Side-chain swaps in a nanobody modelled against a phage gp6-like head-tail connector protein

The target is a phage gp6-like head-tail connector protein from Hyphomicrobiales, possibly a single domain of it. The site is largely helical and mixes small alanines and leucines with charged side chains.

Target sequence: MALSLDDLKAHANITGDADDAVLARLLAAATKHVERVLGFPLDDTDELPEGAPADLEQAVYLLAAHWFENRETALVGLTTQPLPFGVADILAEHRRYTFG

Starting nanobody (VHH, 115 residues): QVQLQESGGGLVQAGGSLRLSCAASGSINDDMVMTWYRQAPGKQREWVATMDSSGRAYYASSVEGRFTLSRDNAKNTVYLQMNSLKPEDTAVYYCNLGDFIIEYWGQGTQVTVSS

Here is the predicted structure of the unmutated complex.
Amino acid sequence: MALSLDDLKAHANITGDADDAVLARLLAAATKHVERVLGFPLDDTDELPEGAPADLEQAVYLLAAHWFENRETALVGLTTQPLPFGVADILAEHRRYTFG
Amino acid sequence: QVQLQESGGGLVQAGGSLRLSCAASGSINDDMVMTWYRQAPGKQREWVATMDSSGRAYYASSVEGRFTLSRDNAKNTVYLQMNSLKPEDTAVYYCNLGDFIIEYWGQGTQVTVSS
């Protein structure tokens, strides 16, 4: 299943359309961030011949939801925080060339 | 610095189609997304659709199924194909390119849908 705004909203328990522009931008940003950590795009058919697996999609939604909840605090400009714990674990399992 | 130029607006009858273009020039990074907004007189600016640098697109529910984003990477241009237009689609359409730190706006292009 491709990433979708409706699925992000369901994940974050958001109803209504008031925040759709922000959520779409956050979903795009979270996707790019995950791809930078992984080292390849989520639509890369060589790395992911069956498409993005559900846990990678979940990592994107968790990150986007995390940024959404933090966008309304005085600390948004100070968010140098590490990835949410569950996201870091998911990404560690999918990194292209890392064995530890 | 980035400069945005919208084009393709005009007058069209209900049920018709228009194709808007947003051409970007300058330094663009992979974090930036292209977003279309619209604003009718006396109303708040409304989100229409967003496309990231990889071509993933998201749409407001009011336009999903009727509007389609596409892009031409060689021209740094995003297109908004608007089909099955309704009078309530009448607005000035603005393109926006940005990330969470900086964003750029075009001057807007008028779309008018007559009944």
């Amino acid at each position: 299943m491709a990433l979708s705004l409706d699925d992000l909203k369901a994940h974050a328990n958001i109803t209504g359309d008031a925040d759709d522009a922000v959520l779409a931008r956050l979903l795009a940003a979270a996707t790019k961030h995950v791809e930078r950590v992984l080292g390849f795009p989520l639509d890369d058919t060589d790395e992911l011949p069956e498409g993005a697996p559900a846990d990678l999609e979940q990592a994107v939604y968790l990150l986007a939801a995390h940024w959404f909840e933090n966008r309304e605090t005085a600390l948004v400009g100070l968010t140098t925080q590490p990835l949410p714990f569950g996201v870091a674990d998911i990404l560690a399992e999918h990194r292209r060339y890392t064995f530890g | 610095q980035v400069q945005l130029q919208e084009s393709g607006g005009g007058l069209v009858q209900a049920g018709g189609s228009l194709r808007l273009s947003c051409a970007a020039s300058g330094s663009i990074n992979d974090d930036m997304v292209m977003t279309w907004y619209r604003q009718a007189p006396g109303k708040q600016r409304e989100w229409v659709a967003t496309m990231d640098s990889s071509g993933r697109a998201y749409y407001a529910s009011s336009v999903e199924g009727r509007f389609t984003l596409s892009r031409d990477n060689a021209k740094n241009t995003v297109y908004l194909q608007m089909n099955s237009l309704k009078p309530e689609d009448t607005a000035v359409y603005y393109c926006n390119l940005g990330d969470f730190i900086i964003e750029y706006w075009g001057q807007g292009t008028q779309v008018t849908v007559s009944s």

All structures here are models, so every effect on binding is a prediction, not a measurement. Numbering is sequential along each chain and follows no antibody scheme. Swaps are always in the binder, and each mutant is built on and compared with the reference, the best design up to that point.

The first mutant is G98→W, at a CDR3 glycine that only grazes target R25. The modelled interface is essentially unchanged, and the reference stays. W98 lies against target R25 and L78, and binder V33 and T50 settle on target A28 and A24. However, binder N96 loses its hydrogen bond to R25, and F100 leaves target R25 and L26, so gains and losses may cancel.

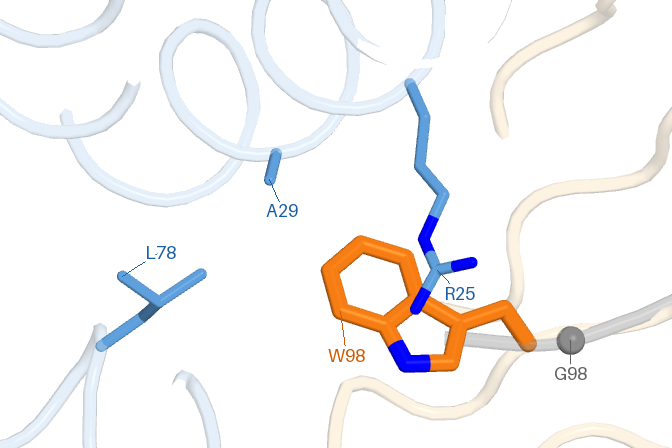
G98→W beside target R25, A29 and L78, with the old side chain gray, the new one orange and the target's residues blue. Dashes in these pictures mark polar contacts in a single prediction; some don't hold up in repeat predictions, and the text doesn't count them.

D31→Y/Y58→S replaces a CDR1 aspartate salt-bridged to target R36 and a CDR2 tyrosine resting on target L27. The modelled interface deteriorates, and no reliable pose emerges. Losing the charge pair, the aromatic cover on the leucine, or both could be responsible.

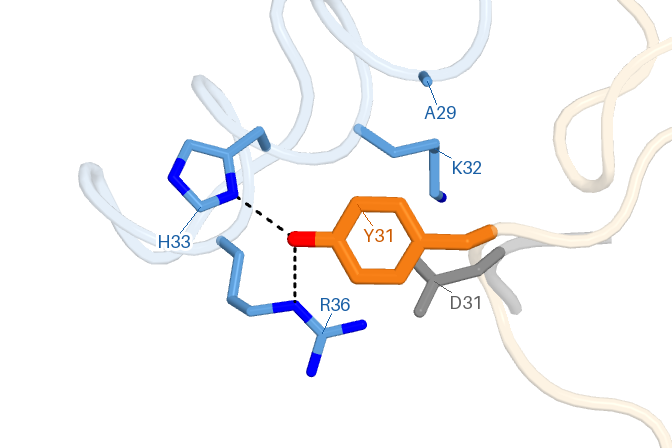
D31→Y with target A29, K32, H33 and R36.

F100→W enlarges the CDR3 ring that sits on target R25, L26 and A29. This makes for a poorer modelled interface, with no dependable placement of the binder. The indole may be too large for this spot.

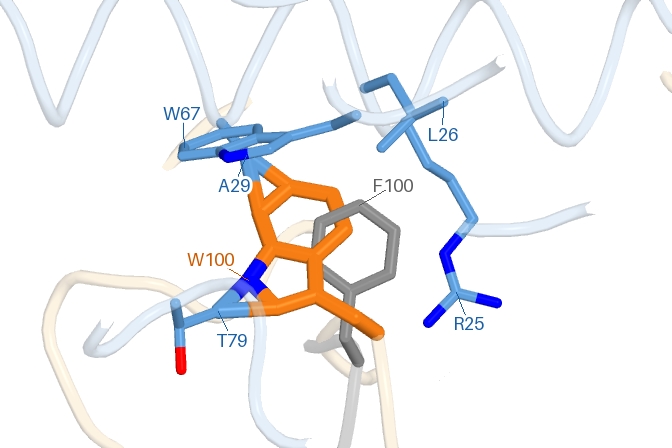
F100→W among target R25, L26, A29, W67 and T79.

In CDR2, D52→E lengthens an aspartate that just brushes target A28. The modelled interface deteriorates sharply, leaving the pose uncertain. So slight a contact does not explain this, though the extra methylene might crowd the helix or disturb the binder's loop.

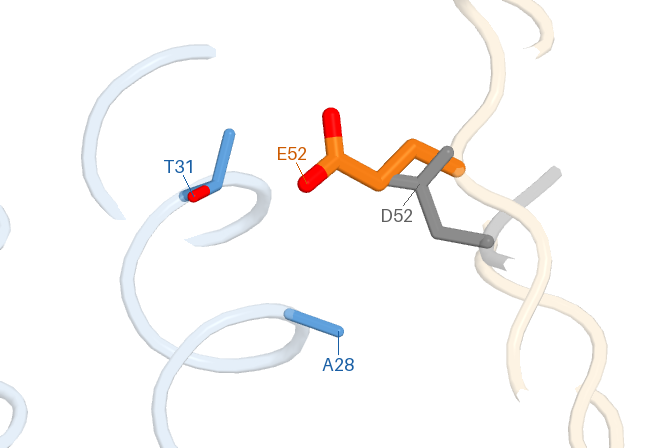
D52→E near target A28 and T31.

F100→L puts a branched aliphatic side chain in place of the ring on target R25, L26 and A29. The modelled interface improves, and this mutant becomes the reference. Leucine keeps all three contacts and adds target L78. Given the tryptophan result, the patch seems to suit a compact hydrophobic group better than a broad ring.

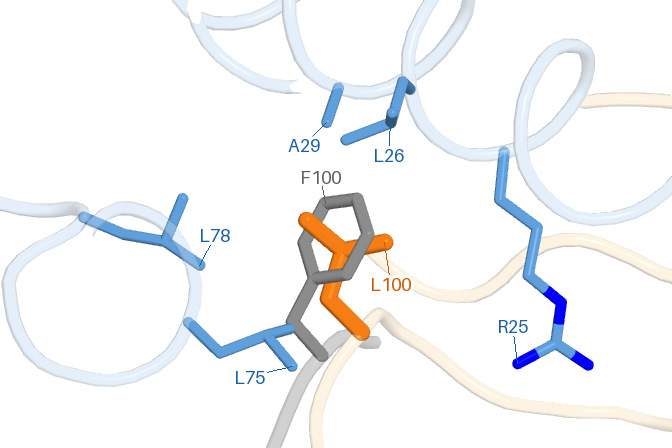
F100→L with target R25, L26, A29, L75 and L78.

N96→S shortens a CDR3 residue that hydrogen-bonds to target R25. The modelled interface holds about level, and the swap is not kept. Serine makes no lasting target contact, while binder T50 comes to rest on target A24. The asparagine's hydrogen bond appears dispensable.

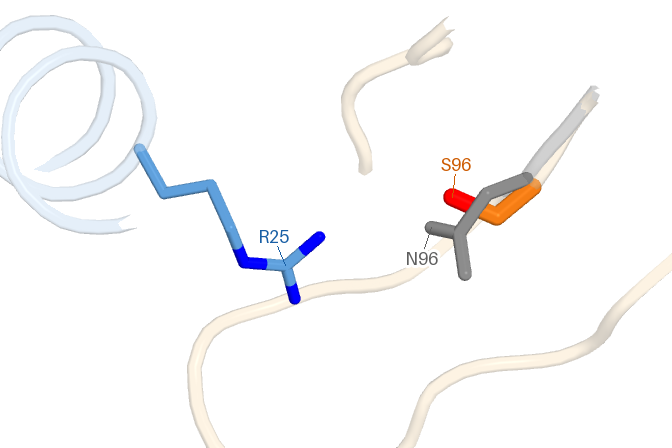
N96→S beside target R25.

N96→Y exchanges the same partner of target R25 for an aromatic residue. A large deterioration of the modelled interface follows, with no trustworthy pose. Since serine is tolerated without the hydrogen bond, bulk is the likelier cause.

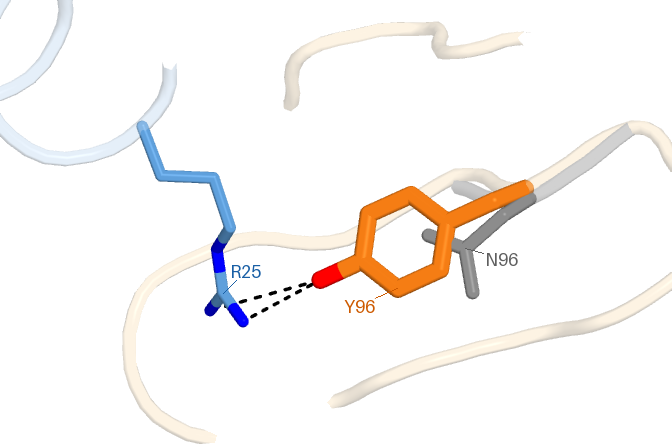
N96→Y beside target R25.

D31→S/D99→G removes two aspartates, one paired with target R36 and one, in CDR3, whose backbone hydrogen-bonds to target R25. The modelled interface deteriorates greatly, and the binder cannot be placed with confidence. Serine cannot form the salt bridge and glycine may loosen the loop, but their shares cannot be separated.

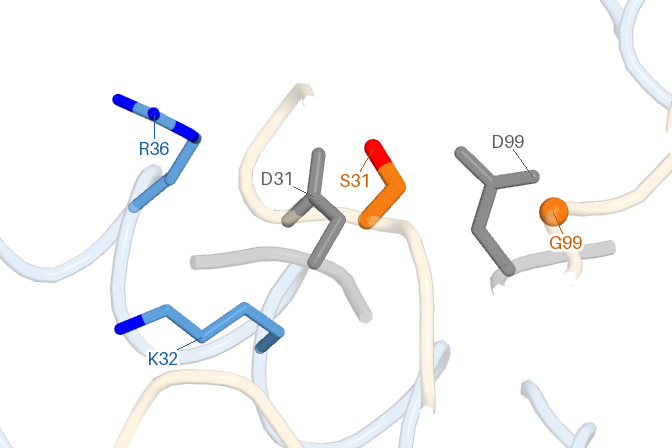
D31→S/D99→G with target K32 and R36.

M32→D/L100→F changes a CDR1 methionine with no stable target contact, and the leucine that meets target R25, L26, A29 and L78. Here the modelled interface deteriorates. D32 also stays clear of the target, while F100 retains only A29 and L78. That fits the earlier preference for leucine, although the aspartate may contribute.

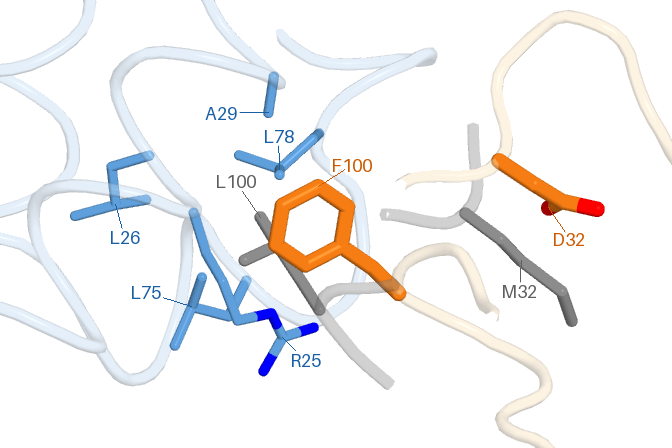
M32→D/L100→F with target R25, L26, A29, L75 and L78.

T50→P/D99→K alters a CDR2 threonine in light contact with target A24, and the aspartate whose backbone bonds to target R25. The modelled interface is much worse, and no convincing pose is found. Proline could distort the strand, and lysine reverses a charge in a loop facing an arginine.

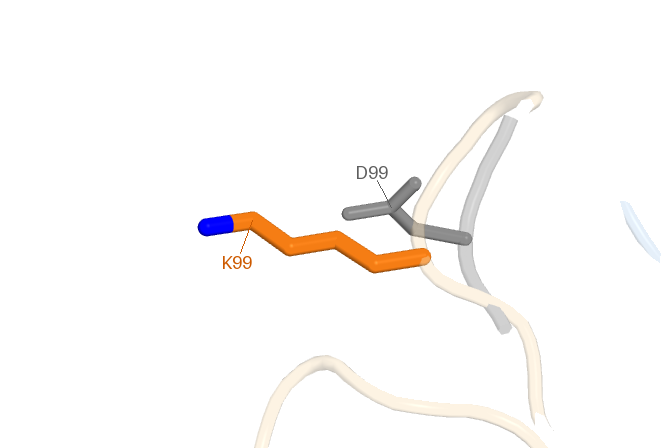
D99→K, laid onto the reference pose, with no target residue close enough to be drawn.

R56→W/Y58→N acts on two CDR2 residues. In this reference the arginine only skims target T31, E35 and L42, and the tyrosine covers target L27. The modelled interface deteriorates steeply, without a settled pose. The pair gives up both a positive charge near E35 and a ring on L27, and either loss may matter.

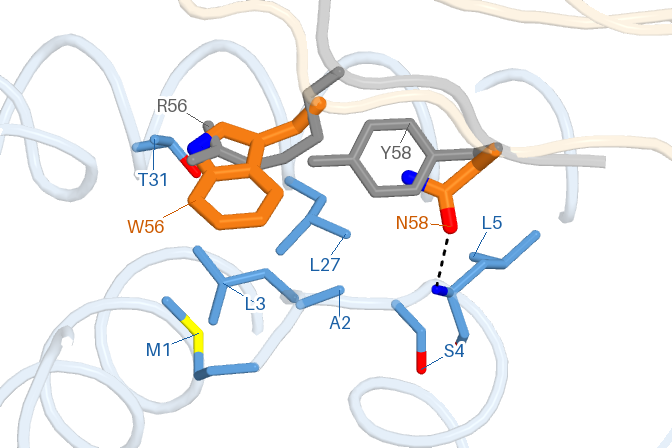
R56→W/Y58→N with target residues including L3, L5, L27 and T31.

G98→F/L100→Q replaces the glycine that grazes target R25 and the leucine lying on R25, L26, A29 and L78. The result is a weaker modelled interface. F98 leans on R25, but Q100 makes only glancing contact with target A29 and V76, and binder D99 loses its backbone bond to R25. A polar amide is plausibly a poor match for this leucine-rich patch, though it is not tested alone.

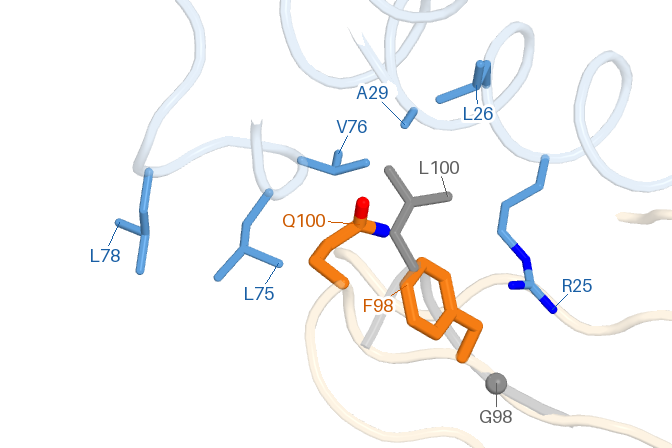
G98→F/L100→Q with target R25, L26, A29, L75, V76 and L78.

D30→Y/D99→Y substitutes tyrosines for a CDR1 aspartate at the fringe of target K32 and the aspartate backbone-bonded to target R25. The modelled interface deteriorates badly, and the pose is unresolved. Losing two acids opposite a basic surface is a possible reason. All three mutants that replace D99 fare badly, but each carries a second swap.

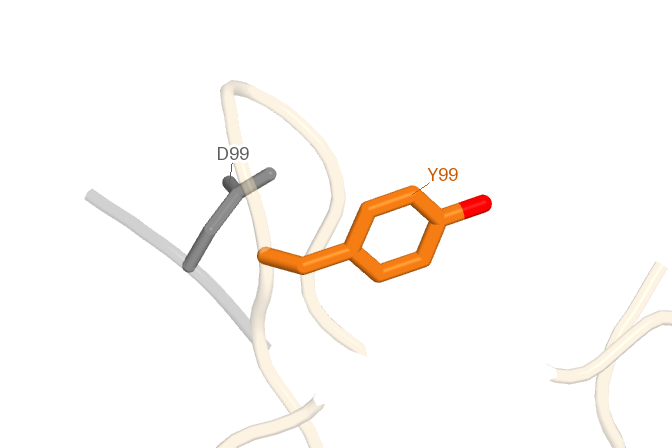
D99→Y, laid onto the reference pose, with no target residue near enough to be drawn.

M32→D/G98→W changes the methionine that lacks a lasting target contact and the glycine at the edge of target R25. With this pair the modelled interface improves, giving a new reference. D32 makes no steady contact, but W98 spreads over target R25, A29, L75 and L78. Binder V33 gains target R25 and A28, and T50 gains A24. In exchange, D99 loses its backbone bond and L100 withdraws from target R25 and L26.

The indole seems to take over the hydrophobic patch. Because G98→W alone was neutral beside F100, the gain may depend on the smaller L100, on an indirect effect of D32, or on both.

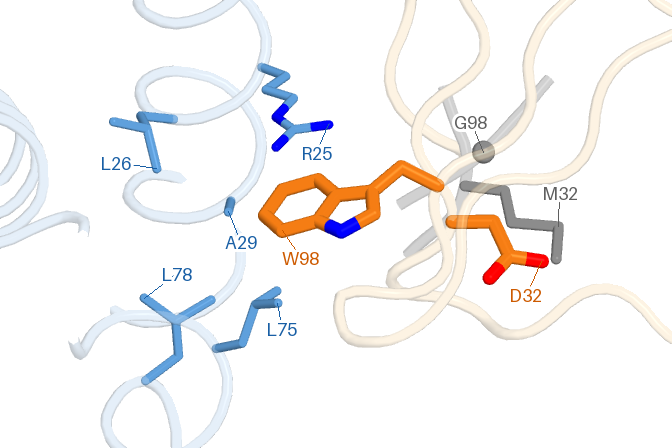
M32→D/G98→W with target R25, L26, A29, L75 and L78.

T50→D/R56→N replaces the threonine now seated on target A24 and the arginine that now lies on target T31 and forms salt bridges with E35 and D43. The modelled interface suffers a large deterioration, and no credible pose remains. Aspartate would press a charge against an alanine, and asparagine lacks the reach and charge to pair with the two acids.

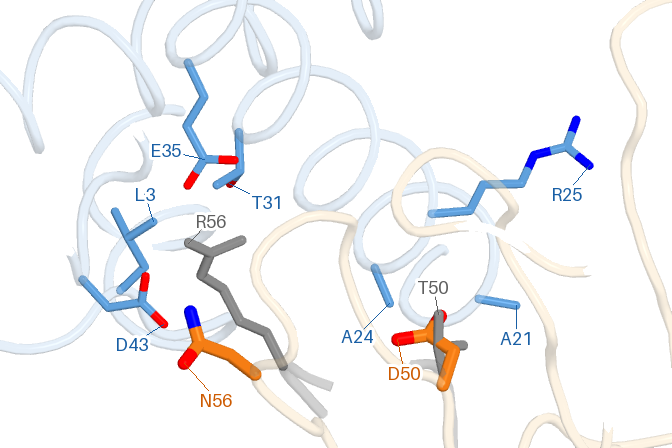
T50→D/R56→N, laid onto the reference pose, with target residues including A24, T31, E35 and D43.

S53→E/W98→D puts acids in place of a CDR2 serine in slight contact with target K32 and the tryptophan covering target R25, A29, L75 and L78. The modelled interface deteriorates markedly, with the binder's position left in doubt. Uncovering the hydrophobic patch is a likely cause, but E53 may share in it.

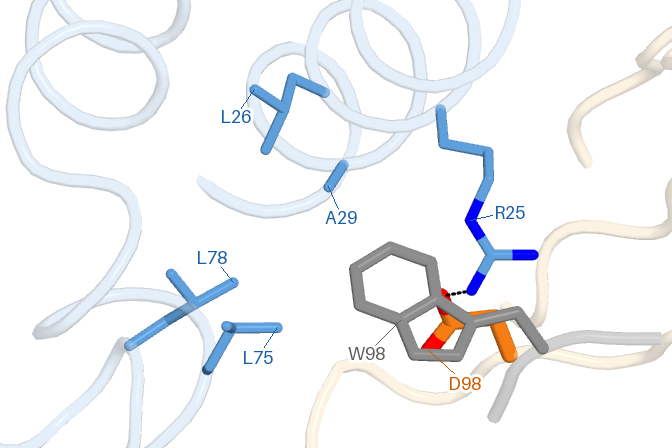
W98→D with target R25, L26, A29, L75 and L78.

W98→E/L100→F changes that same tryptophan and the leucine, which by now only brushes target A29, L75 and L78. The modelled interface deteriorates heavily. E98 forms a salt bridge with target R25 and F100 rests on A29, while binder S54 loses its hydrogen bond to target K32. The new charge pair apparently cannot make up for the indole's broad nonpolar contact, although the phenylalanine may also carry a cost.

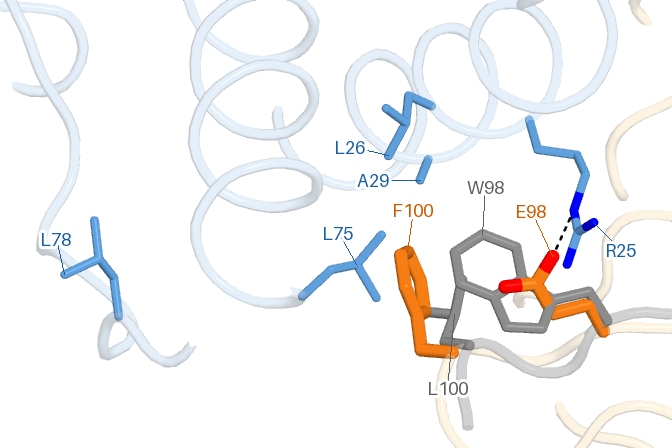
W98→E/L100→F with target R25, L26, A29, L75 and L78.

S53→Q/E103→D lengthens the serine at the margin of target K32 and shortens the CDR3 glutamate salt-bridged to target R25. The modelled interface improves, and both swaps enter the reference. D103 keeps the bridge, and Q53 has no consistent target contact. Binder D30 gains a salt bridge with target K32, while R56 loses the one with target D43. A small shift in seating may be responsible, but neither swap is isolated.

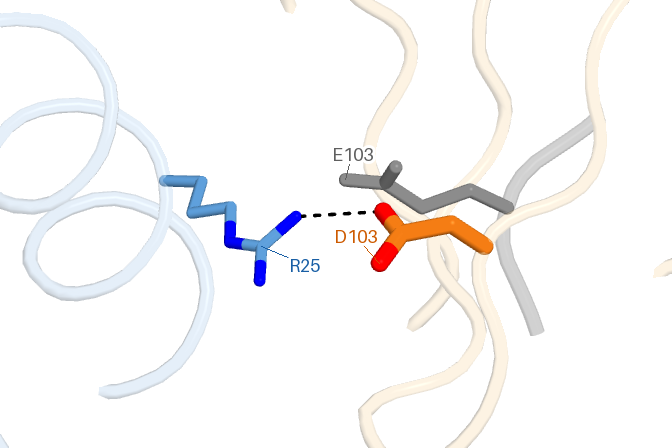
E103→D beside target R25.

This last reference is the best design overall, carrying M32→D/S53→Q/G98→W/F100→L/E103→D. Its modelled interface is far better than the starting one, though predicted with only moderate confidence.

Final sequence: QVQLQESGGGLVQAGGSLRLSCAASGSINDDDVMTWYRQAPGKQREWVATMDQSGRAYYASSVEGRFTLSRDNAKNTVYLQMNSLKPEDTAVYYCNLWDLIIDYWGQGTQVTVSS

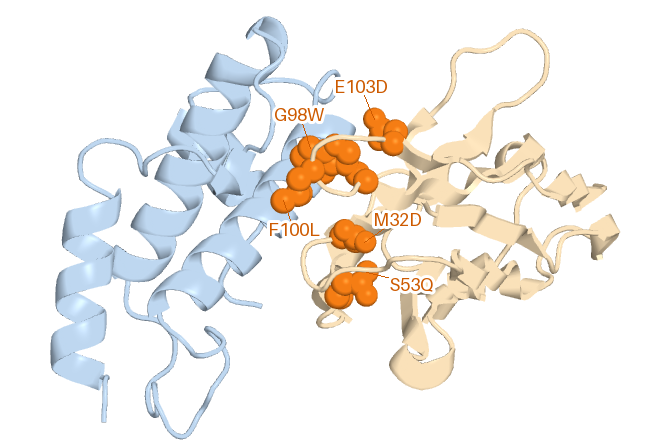
The final complex, with the target pale blue, the binder pale orange and the side chains that differ from the start as orange spheres.

The predictions favor a binder that covers the target's nonpolar surface and matches the charges around it. In CDR3, they favor tryptophan at 98, lying on target R25, L26 and L78, with a compact leucine at 100. Binder V33 packs against target R25 and A28, T50 against A24, and Y58 against L27. In the framework, Y37 meets target A21, and W47 covers L5, D20, A21 and A24, though neither was varied. Binder acids at 30, 31 and 103 pair with target K32, R36 and R25, respectively. Binder S54 hydrogen-bonds to K32, and R56 supplies a long cation that crosses target T31 to reach E35.

On single-swap evidence, the models disfavor glutamate at 52, tyrosine at 96 and aromatic rings at 100. Paired swaps argue less directly against acids at 98, glutamine at 100, proline or aspartate at 50, and replacing D31, R56, Y58 or D99.